# Reworking a nanobody against a biotin attachment protein

The target was a biotin attachment protein from Alphaproteobacteria.

Target sequence: MADSVPLVVPDGLWEEDDAEAVVSAWLYEEGDCVTEGRVICELMVEKVSFDIEAPASGILKIVAKKEVSVSRGDLLAQIEA

Starting nanobody, numbered sequentially along the chain: EVQLVESGGGLVQPGGSLRLSCAASGFTFSSYGMSWVRQAPGKGLEWVSYISSKGNRTNYADSVKGRFTISRDNSKNTLYLQMNSLRAEDTASYYCARLGARFPESGVWGQGTLVTVSS

The predicted pose of the binder on its target:
């Protein structure tokens, strides 16, 4: 069975309901193989950067491109194992 | 207390349609992206669809793309999944979820609503 593991903006990075993050960087490209635990994305919230790690090993499918504004729970990418 | 409660499941014939609802409470619904996840009998969890906090961005698993439509009404704290052209392989328990950093272990999940697609 094909596994598709969603990567979302984690809860707990900030508390303000009005705040959103911006995707400041993708460290890998669409279709790249990524390894669980490696940093693959950076988010920026009010001048604070957060590193986002791959939730699984597999093929990166980017959903929220660089410079897109995202809220907690928003889909950033899918990792296809 | 954060709660998600699904409804709208049932028995439907192939080719039919159902609309699932998910009532959210205990958190600021409009500030979170939301997902539907399903589990077929004897199988693992399969992410189905996502909608952004404002409702302006959506994404779908390839298996449902073109047949299912996710939506939300932030004024009613409700998430929806319109399922059209249903197939036997869509038979599953469907969960409303506010996903966390680790799928499927983290996040807030509802109890699920069963959809059975059978002749």
């Amino acid at each position: 069975m094909a596994d598709s593991v969603p990567l979302v903006v984690p809860d707990g990075l900030w508390e303000e309901d009005d705040a959103e993050a911006v995707v400041s960087a993708w460290l890998y490209e669409e279709g790249d193989c990524v390894t669980e635990g490696r940093v693959i994305c950076e988010l920026m919230v009010e001048k604070v950067s957060f590193d986002i790690e791959a939730p699984a090993s597999g093929i990166l499918k980017i959903v929220a491109k660089k410079e897109v504004s995202v809220s907690r729970g928003d889909l950033l990418a899918q990792i296809e194992a | 207390e954060v709660q998600l409660v699904e409804s709208g499941g049932g028995l439907v014939q192939p080719g039919g349609s159902l609309r699932l609802s998910c009532a959210a409470s205990g958190f600021t619904f409009s500030s979170y992206g939301m997902s539907w996840v399903r589990q077929a009998p004897g199988k693992g969890l399969e992410w189905v669809s996502y909608i952004s906090s404002k409702g302006n961005r959506t994404n779908y698993a390839d298996s449902v793309k073109g047949r299912f439509t996710i939506s939300r009404d932030n004024s009613k704290n409700t998430l929806y999944l319109q399922m059209n052209s249903l197939r036997a392989e869509d038979t599953a328990s469907y969960y409303c979820a506010r996903l966390g950093a680790r799928f499927p272990e983290s996040g807030v999940w509802g109890q699920g609503t069963l959809v059975t697609v059978s002749s």

Nothing was measured experimentally; all structures and binding effects were computational predictions.

## 1. K54W in CDR2

Binding by the K54W variant was predicted to trail far behind that of the starting design, which remained the incumbent. The binder's Lys54 had formed a salt bridge with Glu20 in a target loop, and with tryptophan there, no reliable complex emerged. Trading a flexible, complementary charge for a bulky neutral ring was the likely problem.

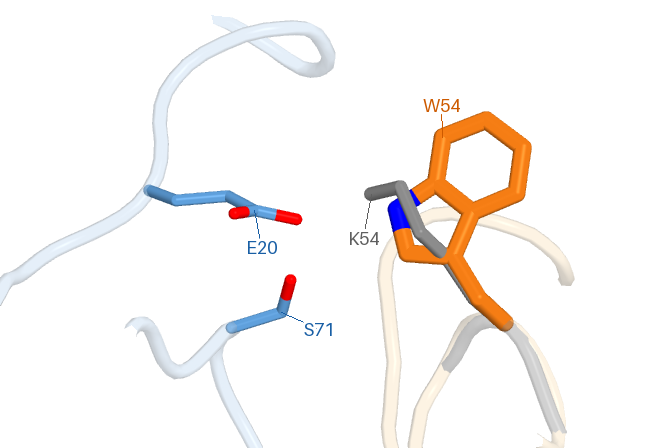
K54W overlaid on the earlier pose, with the old side chain gray, the new one orange, and target Glu20 and Ser71 blue. Only one of the repeated predictions is pictured each time, with dashes for its possible hydrogen bonds; the description keeps to bonds found in a majority of the models.

## 2. S53A in CDR2

Versus the incumbent, S53A was predicted to be the stronger binder, and the swap was carried forward. Removing the hydroxyl cost a hydrogen bond to target Ser71, while the binder's backbone kept its bond to target Asp74. No new contact explained the gain. Perhaps the serine's bond had not repaid the cost of stripping water from its hydroxyl.

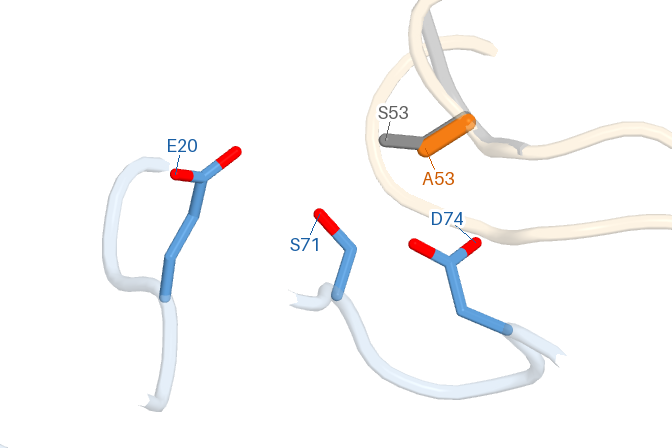
S53A beside target Glu20, Ser71 and Asp74.

## 3. L99F in CDR3

With L99F applied to the new incumbent, predicted binding fell sharply. The binder's Leu99 had rested against Pro6 and Val8 on a target strand, whereas the variant could not be placed with confidence. Both side chains are hydrophobic, so the larger, stiffer ring probably had the wrong shape for this patch.

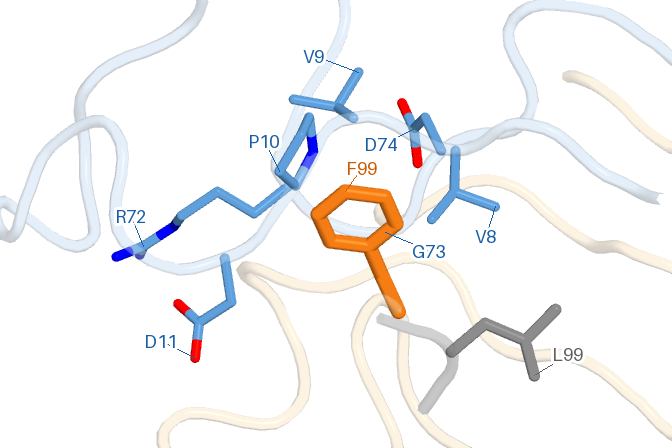
L99F overlaid on the earlier pose near target Val8, Pro10 and Arg72.

## 4. Y32D in CDR1

Modelled binding by the Y32D variant fell far short of the incumbent's. The binder's Tyr32 had lain against target Arg72 and hydrogen-bonded to it and to target Asp11. The variant had no convincing bound arrangement. Aspartate might in principle pair with the arginine, but it lacked the ring's packing surface and may have been repelled by Asp11.

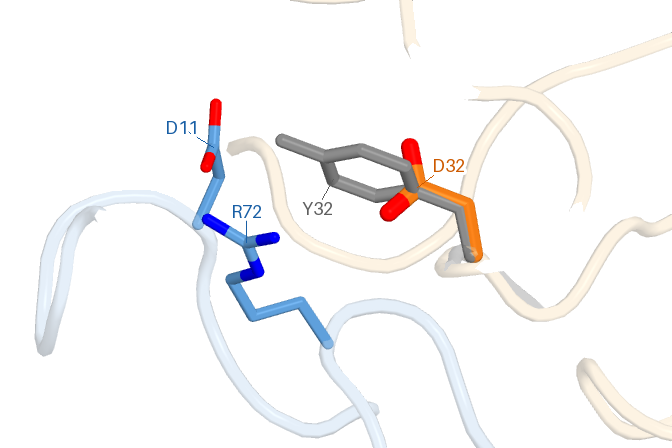
Y32D overlaid on the earlier pose beside target Asp11 and Arg72.

## 5. A101V in CDR3

Against the incumbent, A101V was computed to be the weaker binder. Valine touched target Pro10 just as alanine had, and the binder's Arg102 even gained a salt bridge to target Glu36. The contacts therefore did not explain the loss, though a branched side chain may have sat less comfortably against the proline.

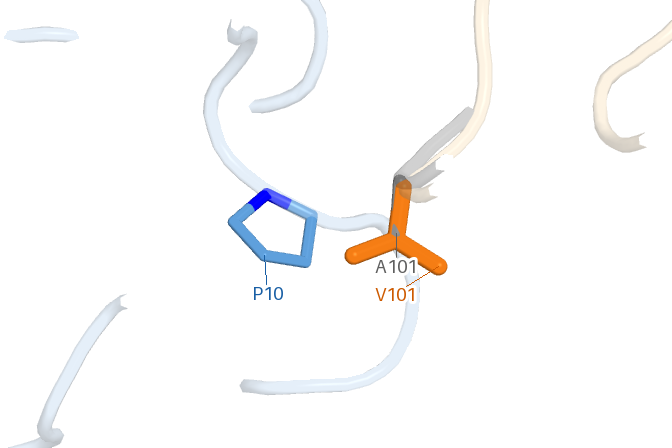
A101V next to target Pro10.

## 6. Y50F in CDR2

When Y50F was applied, predicted binding rose, making S53A/Y50F the incumbent. The binder's Tyr50 had packed against target Asp74 and Leu75 and hydrogen-bonded to the Leu75 backbone. Phenylalanine gave up the bond but preserved the packing. The ring seemed to be the useful part, and the hydroxyl may have cost more to bury than it returned.

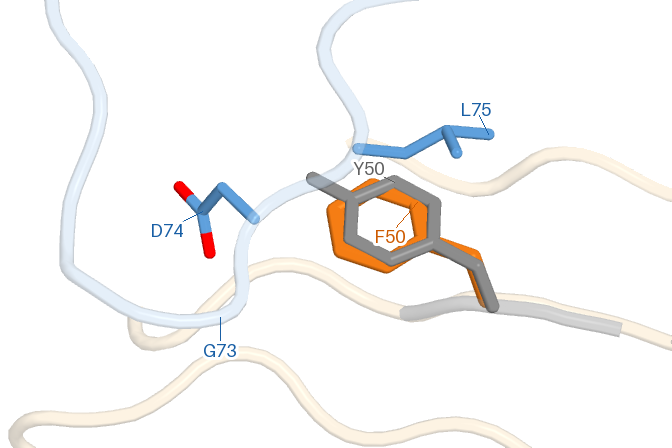
Y50F beside target Gly73, Asp74 and Leu75.

## 7. F50N in CDR2

Binding by the F50N variant was predicted to lag far behind the incumbent's. The binder lost the ring that had covered target Asp74 and Leu75, and no trustworthy pose remained. A short polar amide was presumably a poor partner for the leucine's hydrocarbon surface.

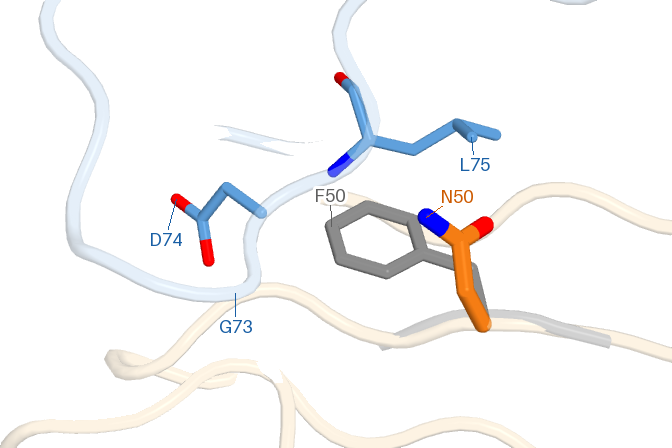
F50N overlaid on the earlier pose near target Gly73, Asp74 and Leu75.

## 8. S52D in CDR2

Compared with the incumbent, S52D was expected to be a much weaker binder. The binder's Ser52 had only grazed target Asp74, yet the swap left the complex without a well-defined structure. Aspartate would have put extra bulk and a negative charge beside that carboxylate, and either could have been responsible.

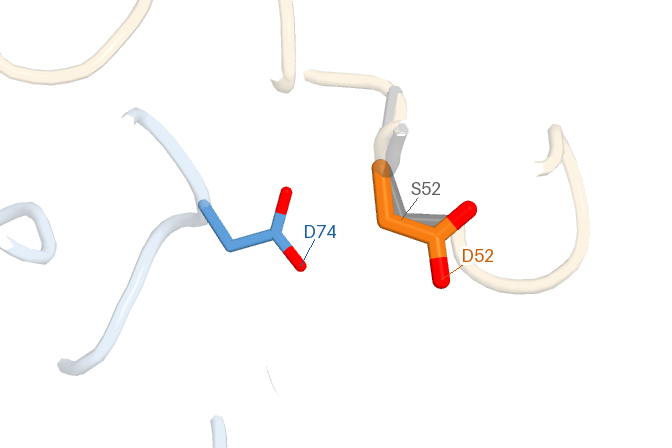
S52D overlaid on the earlier pose beside target Asp74.

## 9. S31A in CDR1

With S31A in the binder, predicted binding stayed about flat, and the swap was not kept. Alanine still contacted target Asp17 but lost serine's hydrogen bond to that residue's backbone. The bond from binder Tyr32 to target Arg72 also disappeared, suggesting that these polar links contributed little net stability.

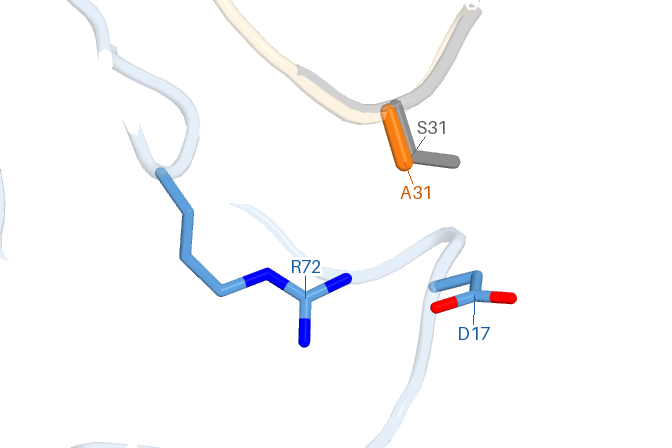
S31A with target Asp17 and Arg72.

## 10. G33T in CDR1

Computed binding by the G33T variant was far below the incumbent's. The binder's Gly33 had used its main chain to hydrogen-bond to the backbone of target Arg72 and to target Asp74. With threonine, no dependable binding mode was found. Backbone pairing draws two chains close together, and here it probably left no room for a branched side chain.

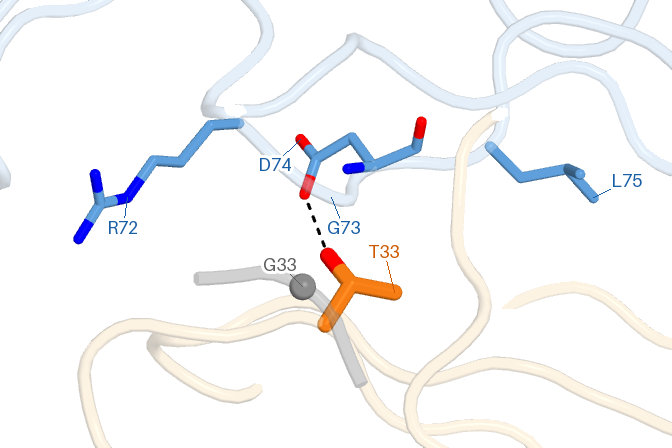
G33T beside target Arg72, Gly73, Asp74 and Leu75.

## 11. R57F in CDR2

Versus the incumbent, R57F was predicted to be by far the weaker binder. The binder's Arg57 had leaned on target Val68, hydrogen-bonded to the backbone of target Ser69 and formed a salt bridge with target Asp74. Phenylalanine exchanged all of this for contact with target Val63. That nonpolar contact apparently could not replace a side chain combining reach, hydrogen-bond donors and positive charge.

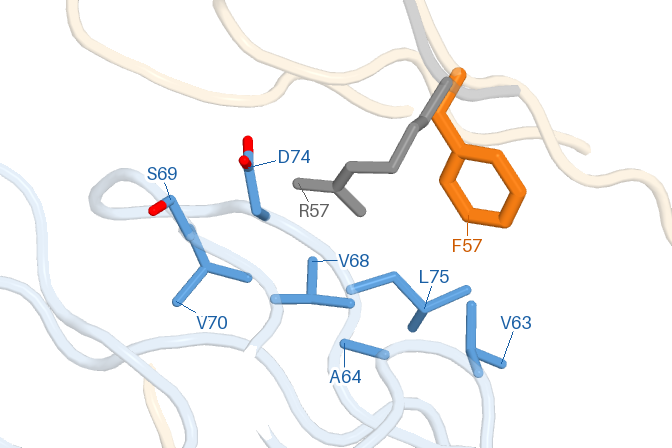
R57F among target Val63, Val68, Ser69 and Asp74.

## 12. S52P in CDR2

Applying S52P sent predicted binding steeply down. Proline brushed target Asp74 as lightly as serine had, but the salt bridge from binder Arg57 to Asp74 was lost. Proline restricts the backbone and removes its amide hydrogen, so it may have reshaped the loop that presented the arginine.

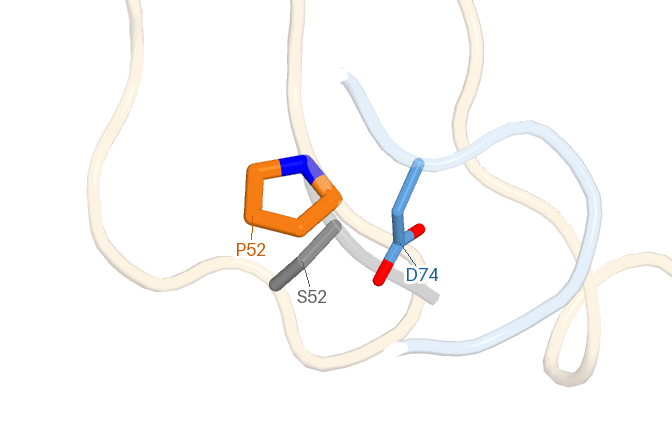
S52P next to target Asp74.

## 13. Y32S in CDR1

Binding by the Y32S variant was modelled as much poorer than the incumbent's. Serine kept a hydrogen bond to target Arg72 but lost the one to target Asp11, along with the ring's packing against both residues. Nearby, binder Thr28 lost its contact with target Asp17, and binder Ser31 its bond to the Asp17 backbone. The ring thus seemed to help seat the rest of CDR1.

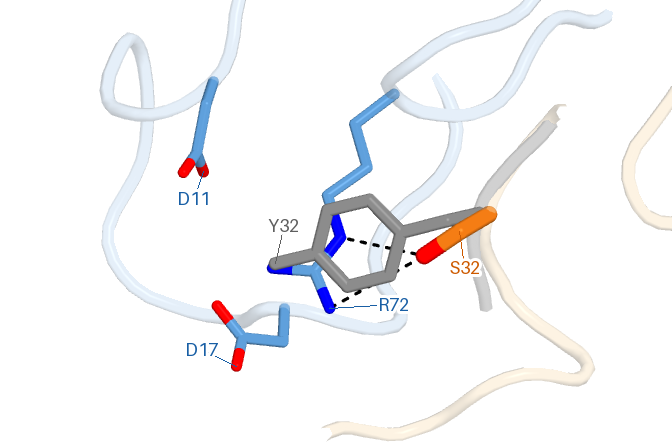
Y32S with target Asp11, Asp17 and Arg72.

## 14. L99D in CDR3

Relative to the incumbent, L99D was computed to be a far weaker binder. The binder's leucine had met target Pro6 and Val8, while aspartate gave no credible complex. Burying a carboxylate against those nonpolar residues was probably costly. Together with L99F, this suggested that the site selected for both hydrophobicity and shape.

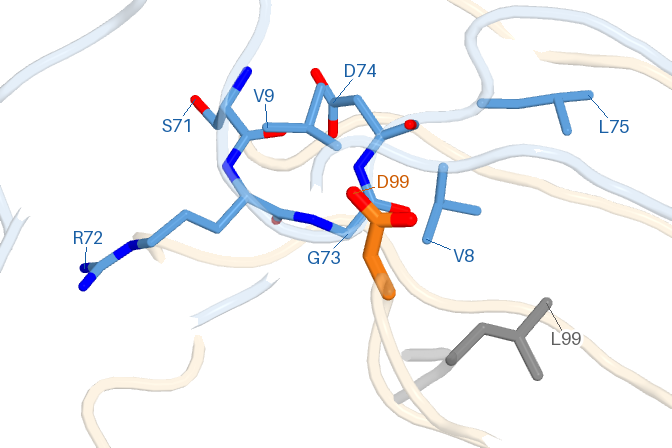
L99D overlaid on the earlier pose near target Val8, Arg72 and Asp74.

## 15. F50R in CDR2

Once F50R was introduced, expected binding dropped heavily. The binder's Phe50 had sat against target Asp74 and Leu75, and the arginine variant had no clear placement. A nearby acid might seem to invite a positive charge, but Asp74 already paired with binder Arg57, and Leu75 presumably favored a nonpolar neighbor.

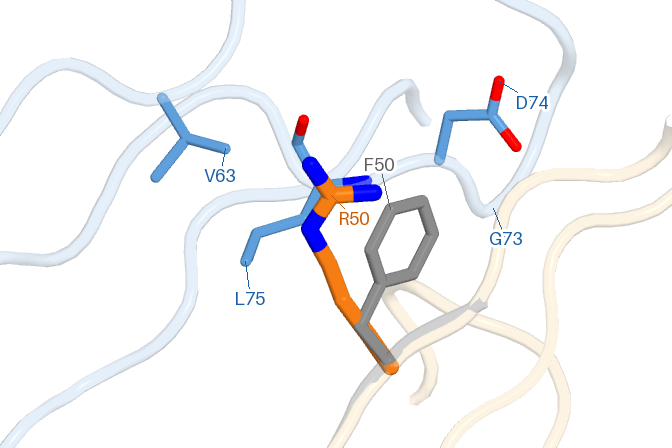
F50R overlaid on the earlier pose near target Val63, Asp74 and Leu75.

## 16. F50P in CDR2

Predicted binding by the F50P variant trailed the incumbent's by a wide margin. Its position on the target was unresolved. Proline probably could not reach across target Asp74 and Leu75 as phenylalanine had, and it may also have distorted the binder's backbone at the start of CDR2.

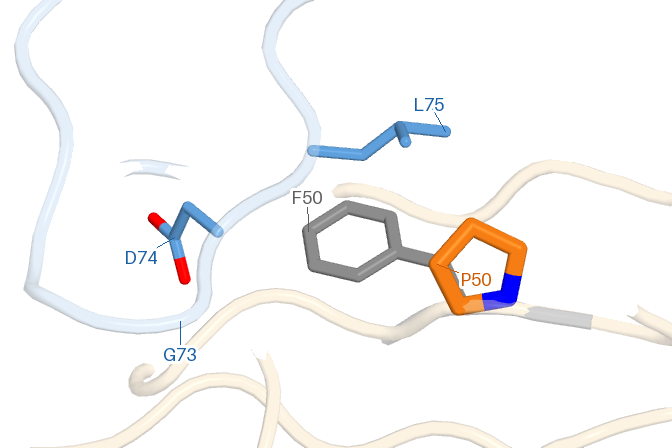
F50P overlaid on the earlier pose beside target Gly73, Asp74 and Leu75.

## 17. S52V in CDR2

Set against the incumbent, S52V was predicted to bind much more weakly. Valine made fuller contact with target Asp74 than serine had. However, binder Arg57 lost its salt bridge to Asp74 and its packing against target Val68, and binder Tyr32 lost its hydrogen bond to target Arg72. Aspartate, proline and valine are all larger than serine, so limited space was a plausible common cause of their losses.

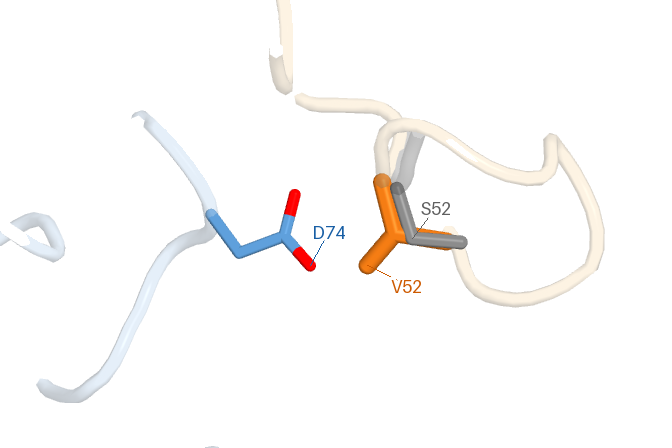
S52V beside target Asp74.

## 18. F50M in CDR2

With F50M applied, computed binding declined steeply. Methionine kept the position hydrophobic, yet the variant could not be reliably positioned. The surface of target Asp74 and Leu75 appeared to need a flat, rigid ring, which tyrosine and phenylalanine supplied and a flexible thioether did not.

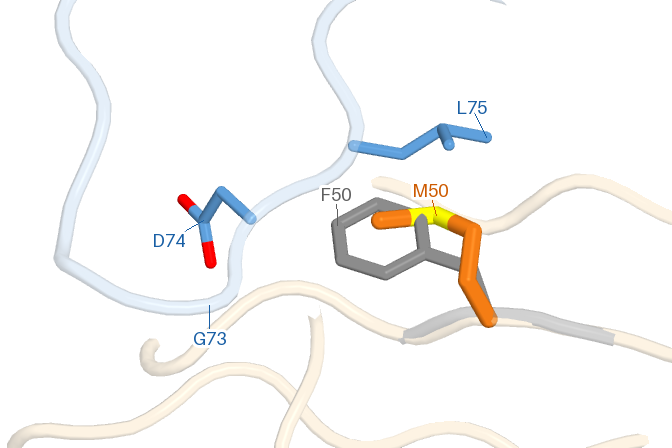
F50M overlaid on the earlier pose with target Gly73, Asp74 and Leu75.

## 19. Y32F in CDR1

Predicted binding by the Y32F variant resembled that of the incumbent, which was retained. Phenylalanine gave up the hydrogen bonds to target Asp11 and Arg72 and the packing against Asp11, but still lay against Arg72. Given the large losses with serine and aspartate, the ring's contact with that arginine looked like the essential feature.

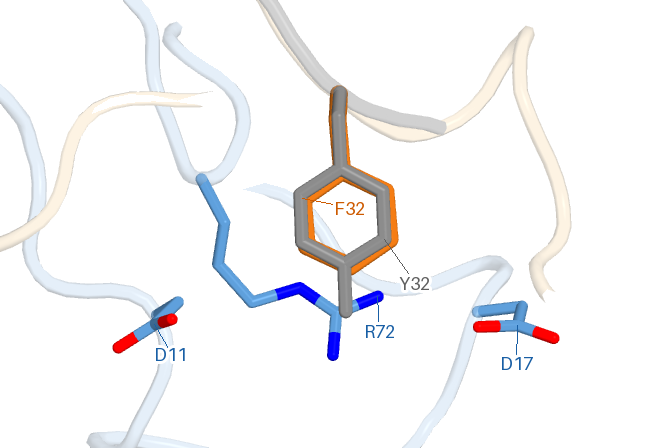
Y32F with target Asp11, Asp17 and Arg72.

## What this target wanted from a binder

The best design overall was S53A/Y50F. It was predicted to bind far better than the starting nanobody, with moderate confidence in the modelled interface.

Final sequence: EVQLVESGGGLVQPGGSLRLSCAASGFTFSSYGMSWVRQAPGKGLEWVSFISAKGNRTNYADSVKGRFTISRDNSKNTLYLQMNSLRAEDTASYYCARLGARFPESGVWGQGTLVTVSS

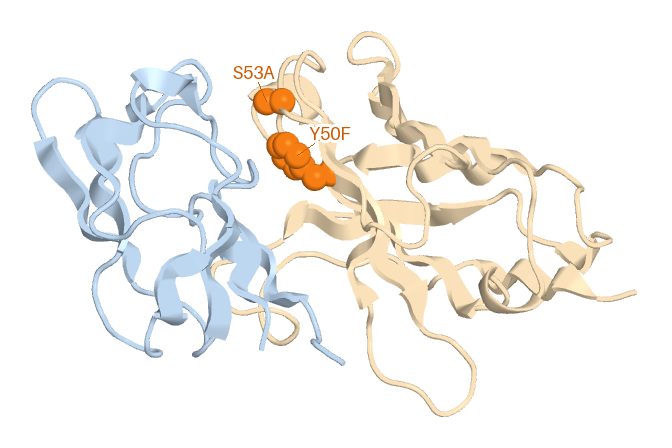
The whole final complex, with the target pale blue, the binder pale orange and the S53A/Y50F side chains as orange spheres.

The predictions favored a close fit around the target loop from Ser71 to Leu75. On the binder, that meant an aromatic ring at 50, preferably phenylalanine, and tyrosine or phenylalanine at 32 against target Arg72. It also meant small residues nearby: glycine at 33 for backbone pairing, serine at 52 and alanine at 53. Binder Lys54 and Arg57 supplied positive charges for target Glu20 and Asp74, respectively. In CDR3, leucine at 99 suited target Pro6 and Val8, and alanine at 101 suited target Pro10. The final model also had binder Trp47 against target Pro6, Leu75 and Gln78, and binder Arg98 paired with target Asp11, though neither position was varied.

The predictions disfavored added bulk at binder positions 33, 52, 99 and 101, loss of the ring at 32 or 50, aromatics in place of Lys54 or Arg57, and aspartate at 32, 52 or 99. Hydroxyl hydrogen bonds appeared dispensable at 31 and 32, and at 50 and 53 the predictions favored leaving the hydroxyl off.